Client: The target is a universal stress protein from Comamonadaceae.

Target sequence: MFKRILVPIDGSETSKKALGVAVQMASEAGGSIRIIHALDDLSFMSGHDRRGDLISVAQENAKTLLAEAAASARAKGIDADWKFIEKLGVRLGETVASEASEWNADLIVVGTHGRKGLERVLLGSGAEQVIRAAATPVLIVRGGG

Starting minibinder: MSEEEVRERAEEIAREVARALGFSSVEVVETLVFDRPDEPGFARILSEVSKKGVKNMSPGKARLIRFRFKDDGSDLYVIFSDRGDLYIFQL

Computed backbone of the complex, before any changes:
């Protein structure tokens, strides 16, 4: 059974489904989850953000997303925390892989866009980066359907 | 890992994922050793997994166990590499 599950989220329905699967797995294992969100694209905002307003809004939205997700998991009795990660110039997959290693995750759960059947599976760029970068086992949960 | 150990670990994982999805039954539909599955859409997924592992694999050194969830007809692919990597895909 998996005891320490890392769940990257971005507010999409796909990531919400992945989180739901992870919460249920942790519940049955008596395990823990860490929910993360990584902003790795802030560099394009800095040139147009005269007062830091866009960056501040993005940071606050990310923290709200994480806090709500963790609160939902805790309401189901899960030992859950969250971490907002802001690393300029670091790819999402590297960020997720590094966090999995540092937190000693035994599973990373990510969603993908897909349909039933082999020919319809489409991995998002984030999921592909995680698979390539992480040494930790990865569960890809089918989004939609 | 022996072939029996791989099969047993994969079955445990599949049952754990099935329960998390709210599914009641899991069956093995395929076991294969692969380095190049030729099915187009499936091959892209396995190629991405295999690229990470292929740097350190000889041909025929990954094991794939395919499960079917009767509840919705989706499949779960559990893939072990020679290096002990583990990839789990619901498709």
């Amino acid at each position: 059974m998996f005891k320490r599950i890392l769940v990257p989220i971005d507010g999409s329905e796909t990531s919400k489904k992945a989180l739901g699967v992870a919460v249920q797995m942790a519940s049955e294992a008596g395990g823990s989850i860490r929910i993360i969100h990584a902003l790795d694209d802030l560099s394009f905002m800095s040139g147009h953000d005269r007062r830091g307003d866009l960056i501040s809004v993005a940071q606050e939205n990310a923290k709200t997303l994480l806090a709500e997700a963790a609160a939902s998991a805790r309401a189901k009795g899960i030992d859950a925390d969250w971490k907002f990660i802001e690393k300029l110039g670091v790819r999402l997959g590297e960020t997720v892989a590094s966090e999995a290693s540092e937190w000693n995750a035994d599973l990373i759960v990510v969603g993908t866009h897909g349909r039933k059947g082999l020919e319809r599976v489409l991995l998002g760029s984030g999921a592909e980066q995680v698979i390539r970068a992480a040494a930790t086992p990865v569960l890809i949960v089918r989004g939609g359907g | 890992m022996s072939e029996e150990e791989v099969r047993e670990r994969a079955e445990e994982i599949a049952r754990e994922v099935a329960r998390a999805l709210g599914f009641s039954s899991v069956e093995v539909v395929e076991t294969l050793v692969f380095d190049r599955p030729d099915e187009p859409g499936f091959a892209r997924i396995l190629s991405e997994v295999s690229k990470k592992g292929v740097k350190n694999m000889s041909p025929g050194k990954a094991r794939l166990i395919r499960f079917r969830f009767k509840d919705d007809g989706s499949d779960l692919y559990v893939i072990f590499s020679d290096r002990g990597d583990l990839y789990i895909f619901q498709l």

Consultant: Every structure and binding outcome here comes from computation, with no experimental measurement behind it.

Client: The first trial is L86Q. How does it fare?

Consultant: It is predicted to be strongly deleterious. The binder's Leu86, on its fourth strand, rests against the target's Pro137, and with glutamine no reliable complex emerges. A polar amide probably suits that nonpolar ring poorly.

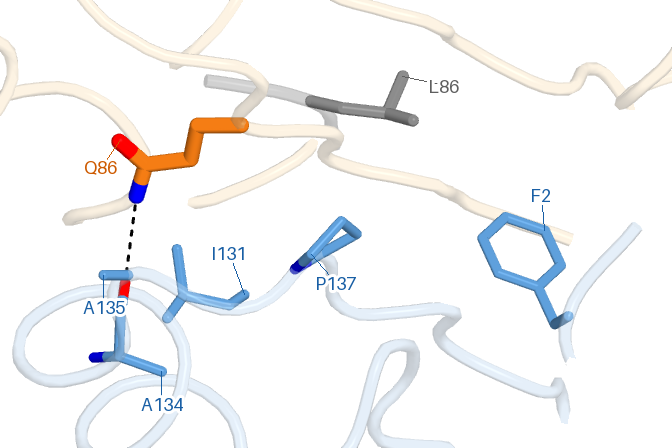
L86Q near the target's Phe2, Ile131 and Pro137, with the old side chain gray, the new one orange and target residues blue. Each close-up shows one of several predicted models, with close polar atoms joined by dashes; only those that persist from model to model count as bonds in the text.

Client: What about L21S+E39Q+L86F?

Consultant: This is expected to hurt badly, leaving the binding mode uncertain. In the binder, Leu21 only grazes the target's Val21, and Glu39 makes no consistent contact. Disturbing the Pro137 contact at position 86 is a plausible cause, but the swaps cannot be separated.

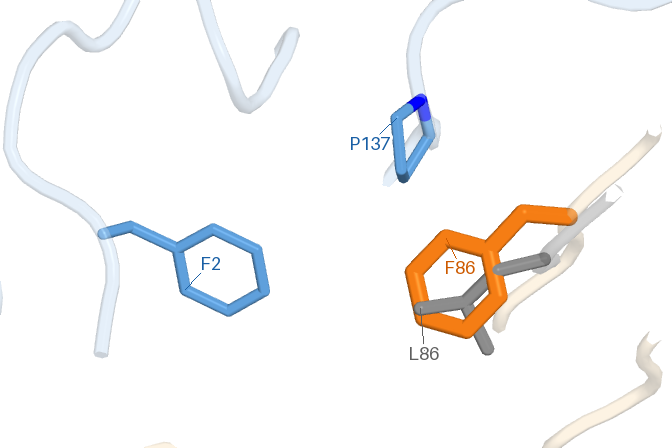
L86F with the target's Phe2 and Pro137.

Client: And L21F?

Consultant: It is predicted to bind worse. The ring, on the binder's first helix, reaches the target's Val21 more fully than leucine does. However, the binder's Val17 loses the target's Leu139, and its Gln90 no longer lies against Arg142, suggesting that the bulk displaces other contacts.

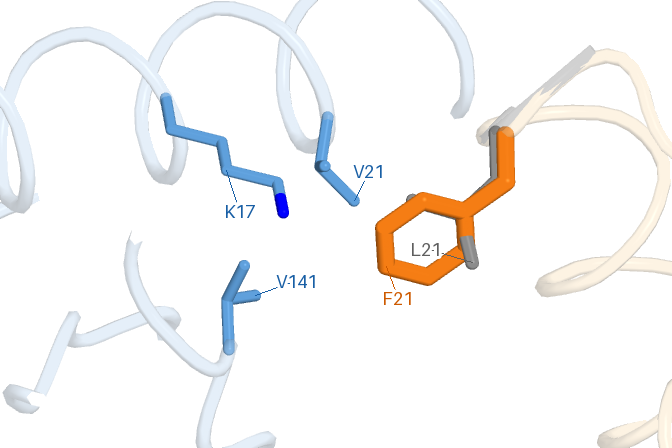
L21F with the target's Lys17, Val21 and Val141.

Client: How does A20T+E48M+L86T do?

Consultant: Affinity is expected to fall sharply, and no dependable pose is found. The binder's Ala20 sits against the target's Gln24 and Met25, while its Glu48 has no stable partner. Threonine could crowd position 20 or cover Pro137 poorly from position 86.

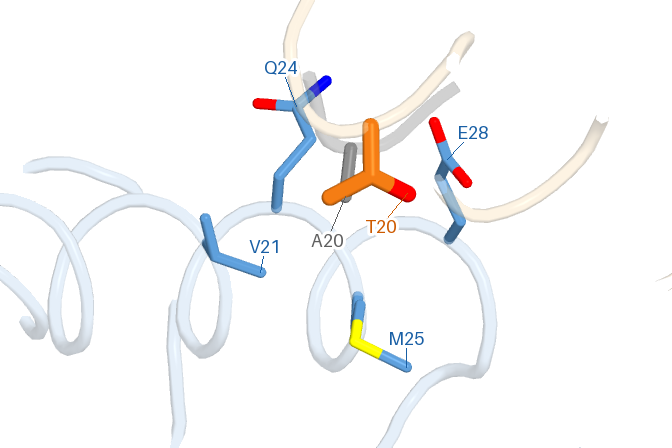
A20T with the target's Val21, Gln24, Met25 and Glu28.

Client: What does L91V do?

Consultant: It is predicted to improve binding, so it enters the parent sequence. The binder's terminal leucine hardly reaches the target's Arg142. Valine nestles against the target's Arg120 and Val121 and forms a backbone hydrogen bond to Arg142, although the binder's Ala20 loses Met25. A shorter, strand-favoring side chain may seat this end better.

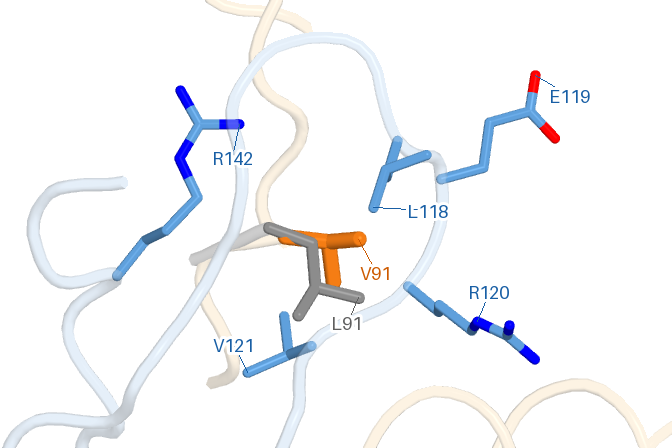
L91V with the target's Arg120, Val121 and Arg142.

Client: With Val91 in place, what about Y87F?

Consultant: The swap is predicted to be neutral and is not kept. Either ring on the binder's fourth strand leans on the target's Ile131, so the hydroxyl appears dispensable.

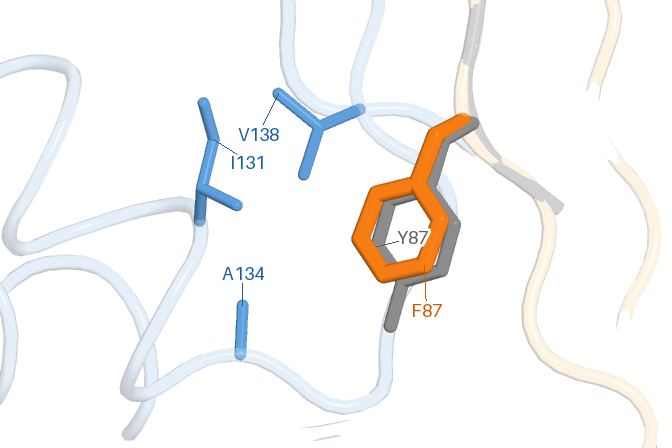
Y87F with the target's Ile131, Ala134 and Val138.

Client: And N56H?

Consultant: Little change in affinity is expected, so asparagine stays. From a binder loop, Asn56 hydrogen-bonds to the backbone of the target's Ala134. Histidine bonds to the backbone of Arg132 instead and lies against that residue, apparently an even trade.

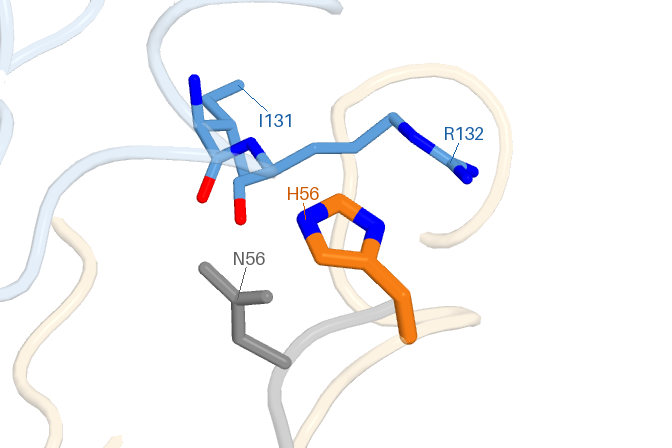
N56H with the target's Ile131 and Arg132, the old binder laid onto the new pose.

Client: What does L21F do now that Val91 is present?

Consultant: It is again predicted to impair binding. Phenylalanine gains the target's Val21, but the binder's Ala20 loses that same residue. The binder's Val17 also leaves Leu139, and its Asp72 loses a salt bridge to the target's Arg142. The new contact seems to cost more than it brings.

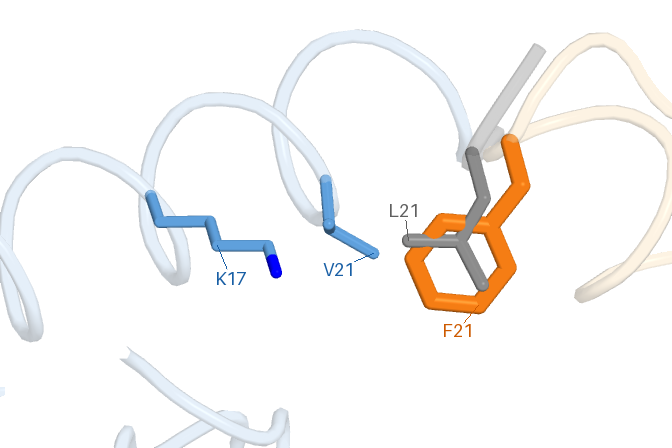
L21F with the target's Lys17 and Val21.

Client: How about E16Q?

Consultant: It is predicted to bind about as well, and is not adopted. On the binder's first helix, glutamate and glutamine both touch the target's Met1 and Met25, so the negative charge looks unnecessary.

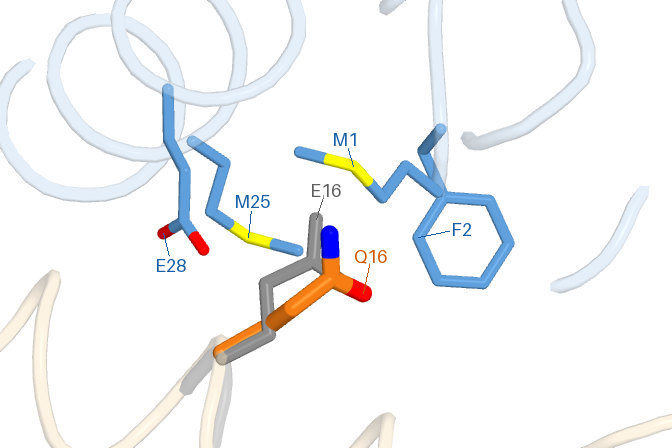
E16Q with the target's Met1, Phe2, Met25 and Glu28.

Client: What happens with I88H?

Consultant: A large loss of affinity is expected. The binder's Ile88 forms backbone hydrogen bonds with the target's Val138 and Ile140, pairing the two strands, while its side chain covers Leu139. Histidine yields no trustworthy pose, probably because a polar ring fits this greasy site badly.

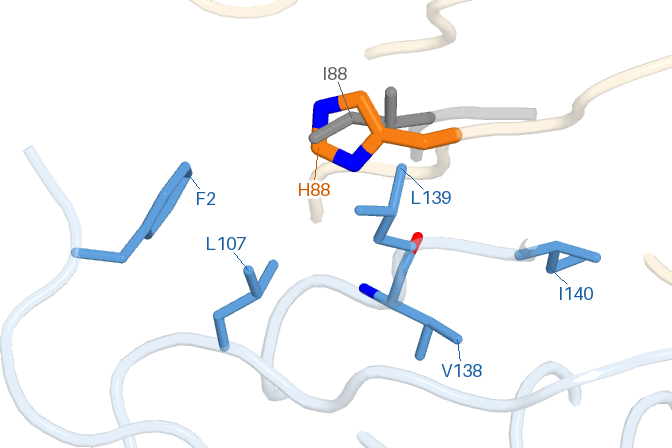
I88H with the target's Phe2, Val138, Leu139 and Ile140.

Client: And E16R+L86I+I88L?

Consultant: Together they are predicted to bind far worse. The binder's Arg16 gains a salt bridge to the target's Glu28 and hydrogen bonds to the backbones of Met1, Phe2 and Met25. Its Ile86 still meets Pro137, and its Leu88 keeps the strand pairing and Leu139 while adding Phe2. These contacts do not explain the drop.

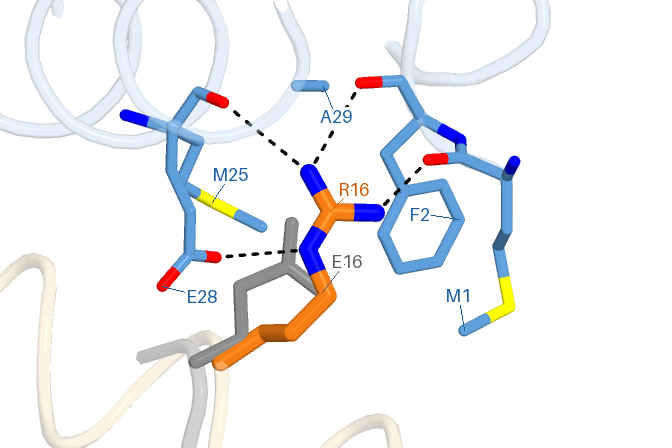
E16R with the target's Met1, Phe2, Met25 and Glu28.

Client: What about L21W+E48Y+K52H?

Consultant: The combination is predicted to be severely deleterious, with no convincing complex. In the parent sequence, Glu48 now touches the target's Arg120 and bonds to Val121 backbone to backbone, while Lys52 skims the target's Glu128 and Arg132. Tryptophan may crowd position 21 as phenylalanine seems to, but any of the swaps could contribute.

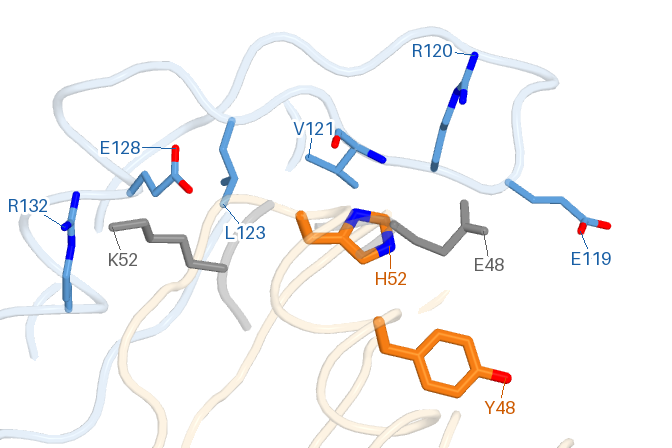
K52H and E48Y with the target's Arg120, Val121, Glu128 and Arg132, the variant laid onto the earlier design's pose.

Client: How does Q90W fare?

Consultant: It is expected to reduce affinity. The binder's Gln90 lies along the target's Arg142 and hydrogen-bonds to the backbones of Ile140 and Arg142. Tryptophan keeps backbone bonds to both but rests on the target's Lys17 and Val141. The binder's Val17, Ala20 and Asp72 lose Leu139, Val21 and Arg142 respectively, so bulk may again be shifting the fit.

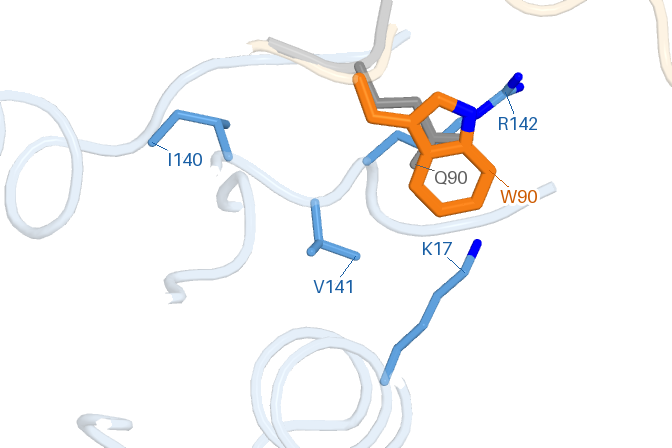
Q90W with the target's Lys17, Ile140, Val141 and Arg142.

Client: And I88V?

Consultant: It is predicted to impair binding greatly. Valine retains the bonds to the target's Val138 and Ile140 and the contact with Leu139, so the contacts give no explanation. Being one carbon shorter, it may fill the site less completely.

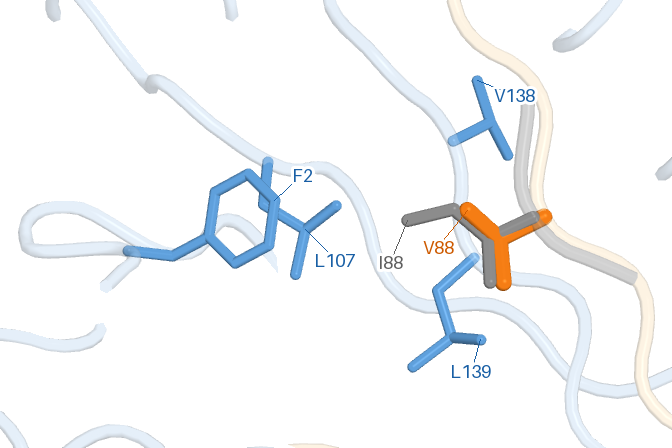
I88V with the target's Phe2, Leu107, Val138 and Leu139.

Client: What does K51F do?

Consultant: This swap is expected to help, and joins Val91 in the parent sequence. The binder's Lys51, in a loop, only brushes the target's Glu128. Phenylalanine settles on the target's Ile131, and the binder's Ala20 regains Met25. Covering more nonpolar surface is the likely benefit.

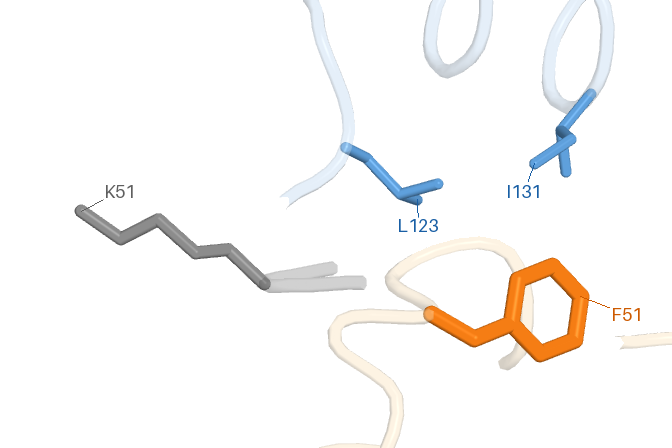
K51F with the target's Leu123 and Ile131, the old binder laid onto the new pose.

Client: How about A20L?

Consultant: It is predicted to bind much worse. The binder's Ala20 tucks against the target's Val21, Gln24 and Met25. With leucine, the binder adopts another pose in which this residue meets the target's Glu128. The original site probably lacks room for it.

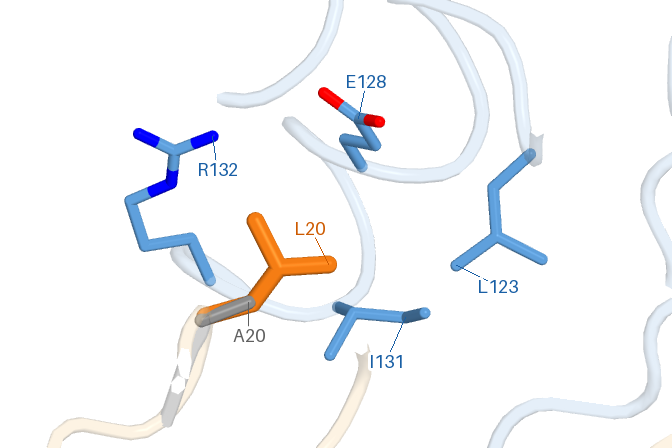
A20L with the target's Leu123, Glu128, Ile131 and Arg132, the old binder laid onto the new pose.

Client: And E16D+R19V+I88V?

Consultant: The set is expected to hurt considerably. The binder's Asp16 loses the target's Met25 and a backbone bond to Phe2, and sits near the like-charged Glu28. Its Val19 still touches Glu28 but cannot form arginine's salt bridge, and its Val88 loses Phe2. I88V alone is already predicted to be very costly, so the others' share is unclear.

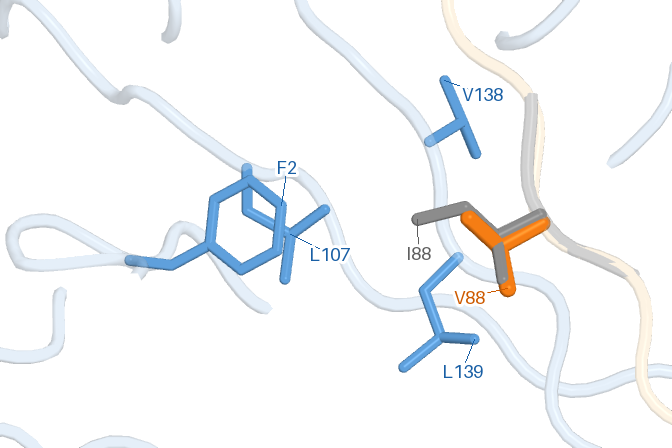
I88V with the target's Phe2, Leu107, Val138 and Leu139.

Client: What about Y87F alongside Phe51?

Consultant: Once more it is predicted to be neutral, and tyrosine remains. Both rings contact the target's Ile131.

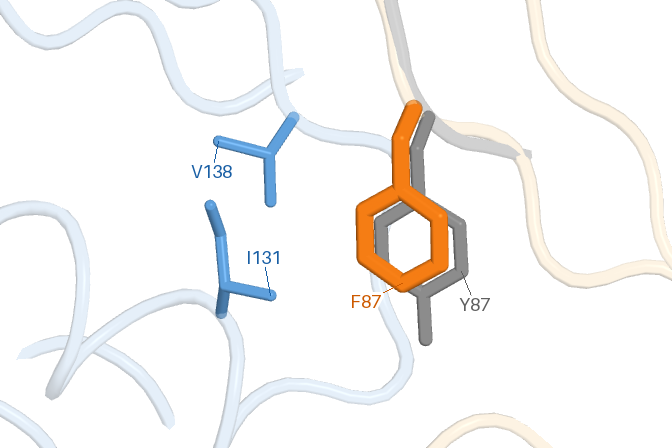
Y87F with the target's Ile131 and Val138.

Client: How does E16M+V49R+S58A do?

Consultant: This is predicted to be beneficial, and all three swaps are kept. The binder's Met16 lies against the target's Met1 and Phe2, giving up Met25 and the hydrogen bond to Phe2. On the binder's second helix, Val49 scarcely meets the target's Val121 and Leu123, whereas Arg49 hydrogen-bonds to the backbone of Glu119 and pairs its own backbone with Val121. Position 58 has no lasting contact either way.

Elsewhere in the binder, Ser50 gains the target's Val121, Phe51 moves there from Ile131, and Lys55 gains Arg132, while Ala20 loses Gln24 and Met25. A closer hold on the target's loop may account for the gain, but no single swap can be credited.

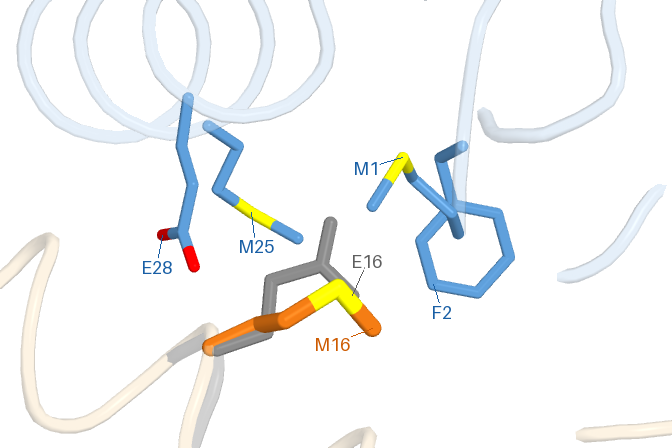
E16M with the target's Met1, Phe2, Met25 and Glu28.

Client: Which design is best overall?

Consultant: The one carrying E16M+V49R+K51F+S58A+L91V, which is predicted to bind far better than the start, with a confidently modelled interface.

Final sequence: MSEEEVRERAEEIARMVARALGFSSVEVVETLVFDRPDEPGFARILSERSFKGVKNMAPGKARLIRFRFKDDGSDLYVIFSDRGDLYIFQV

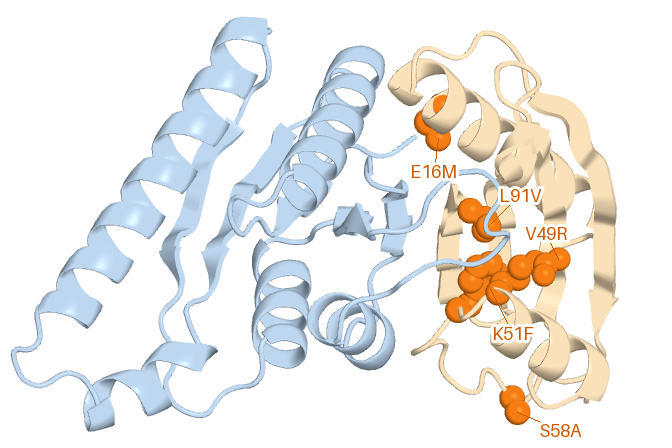
The final complex, with the target pale blue, the binder pale orange and side chains that differ from the start as orange spheres.

Client: So what does this target want from a binder?

Consultant: The predictions favor a binder strand, residues 86 to 91, paired with the target's strand from Val138 to Arg142. They favor leucine at 86 against Pro137, tyrosine or phenylalanine at 87 against Ile131, and isoleucine at 88 over Leu139. Glutamine at 90 and a compact valine at 91 finish that edge, with the binder's Phe89 covering Val121, Ile131 and Ile140.

On the binder's first helix, the modelled interface uses nonpolar residues at 13, 16 and 17 against the target's Met1, Phe2 and Leu139, though 16 tolerates polar ones. Arginine at 19 faces Glu28, and position 20 should stay small. Around the target's Val121, the predictions favor phenylalanine at 51 and, less certainly, arginine at 49.

They disfavor glutamine at 86, histidine or even valine at 88, and extra bulk at 20, 21 or 90, where a new contact tends to displace existing ones.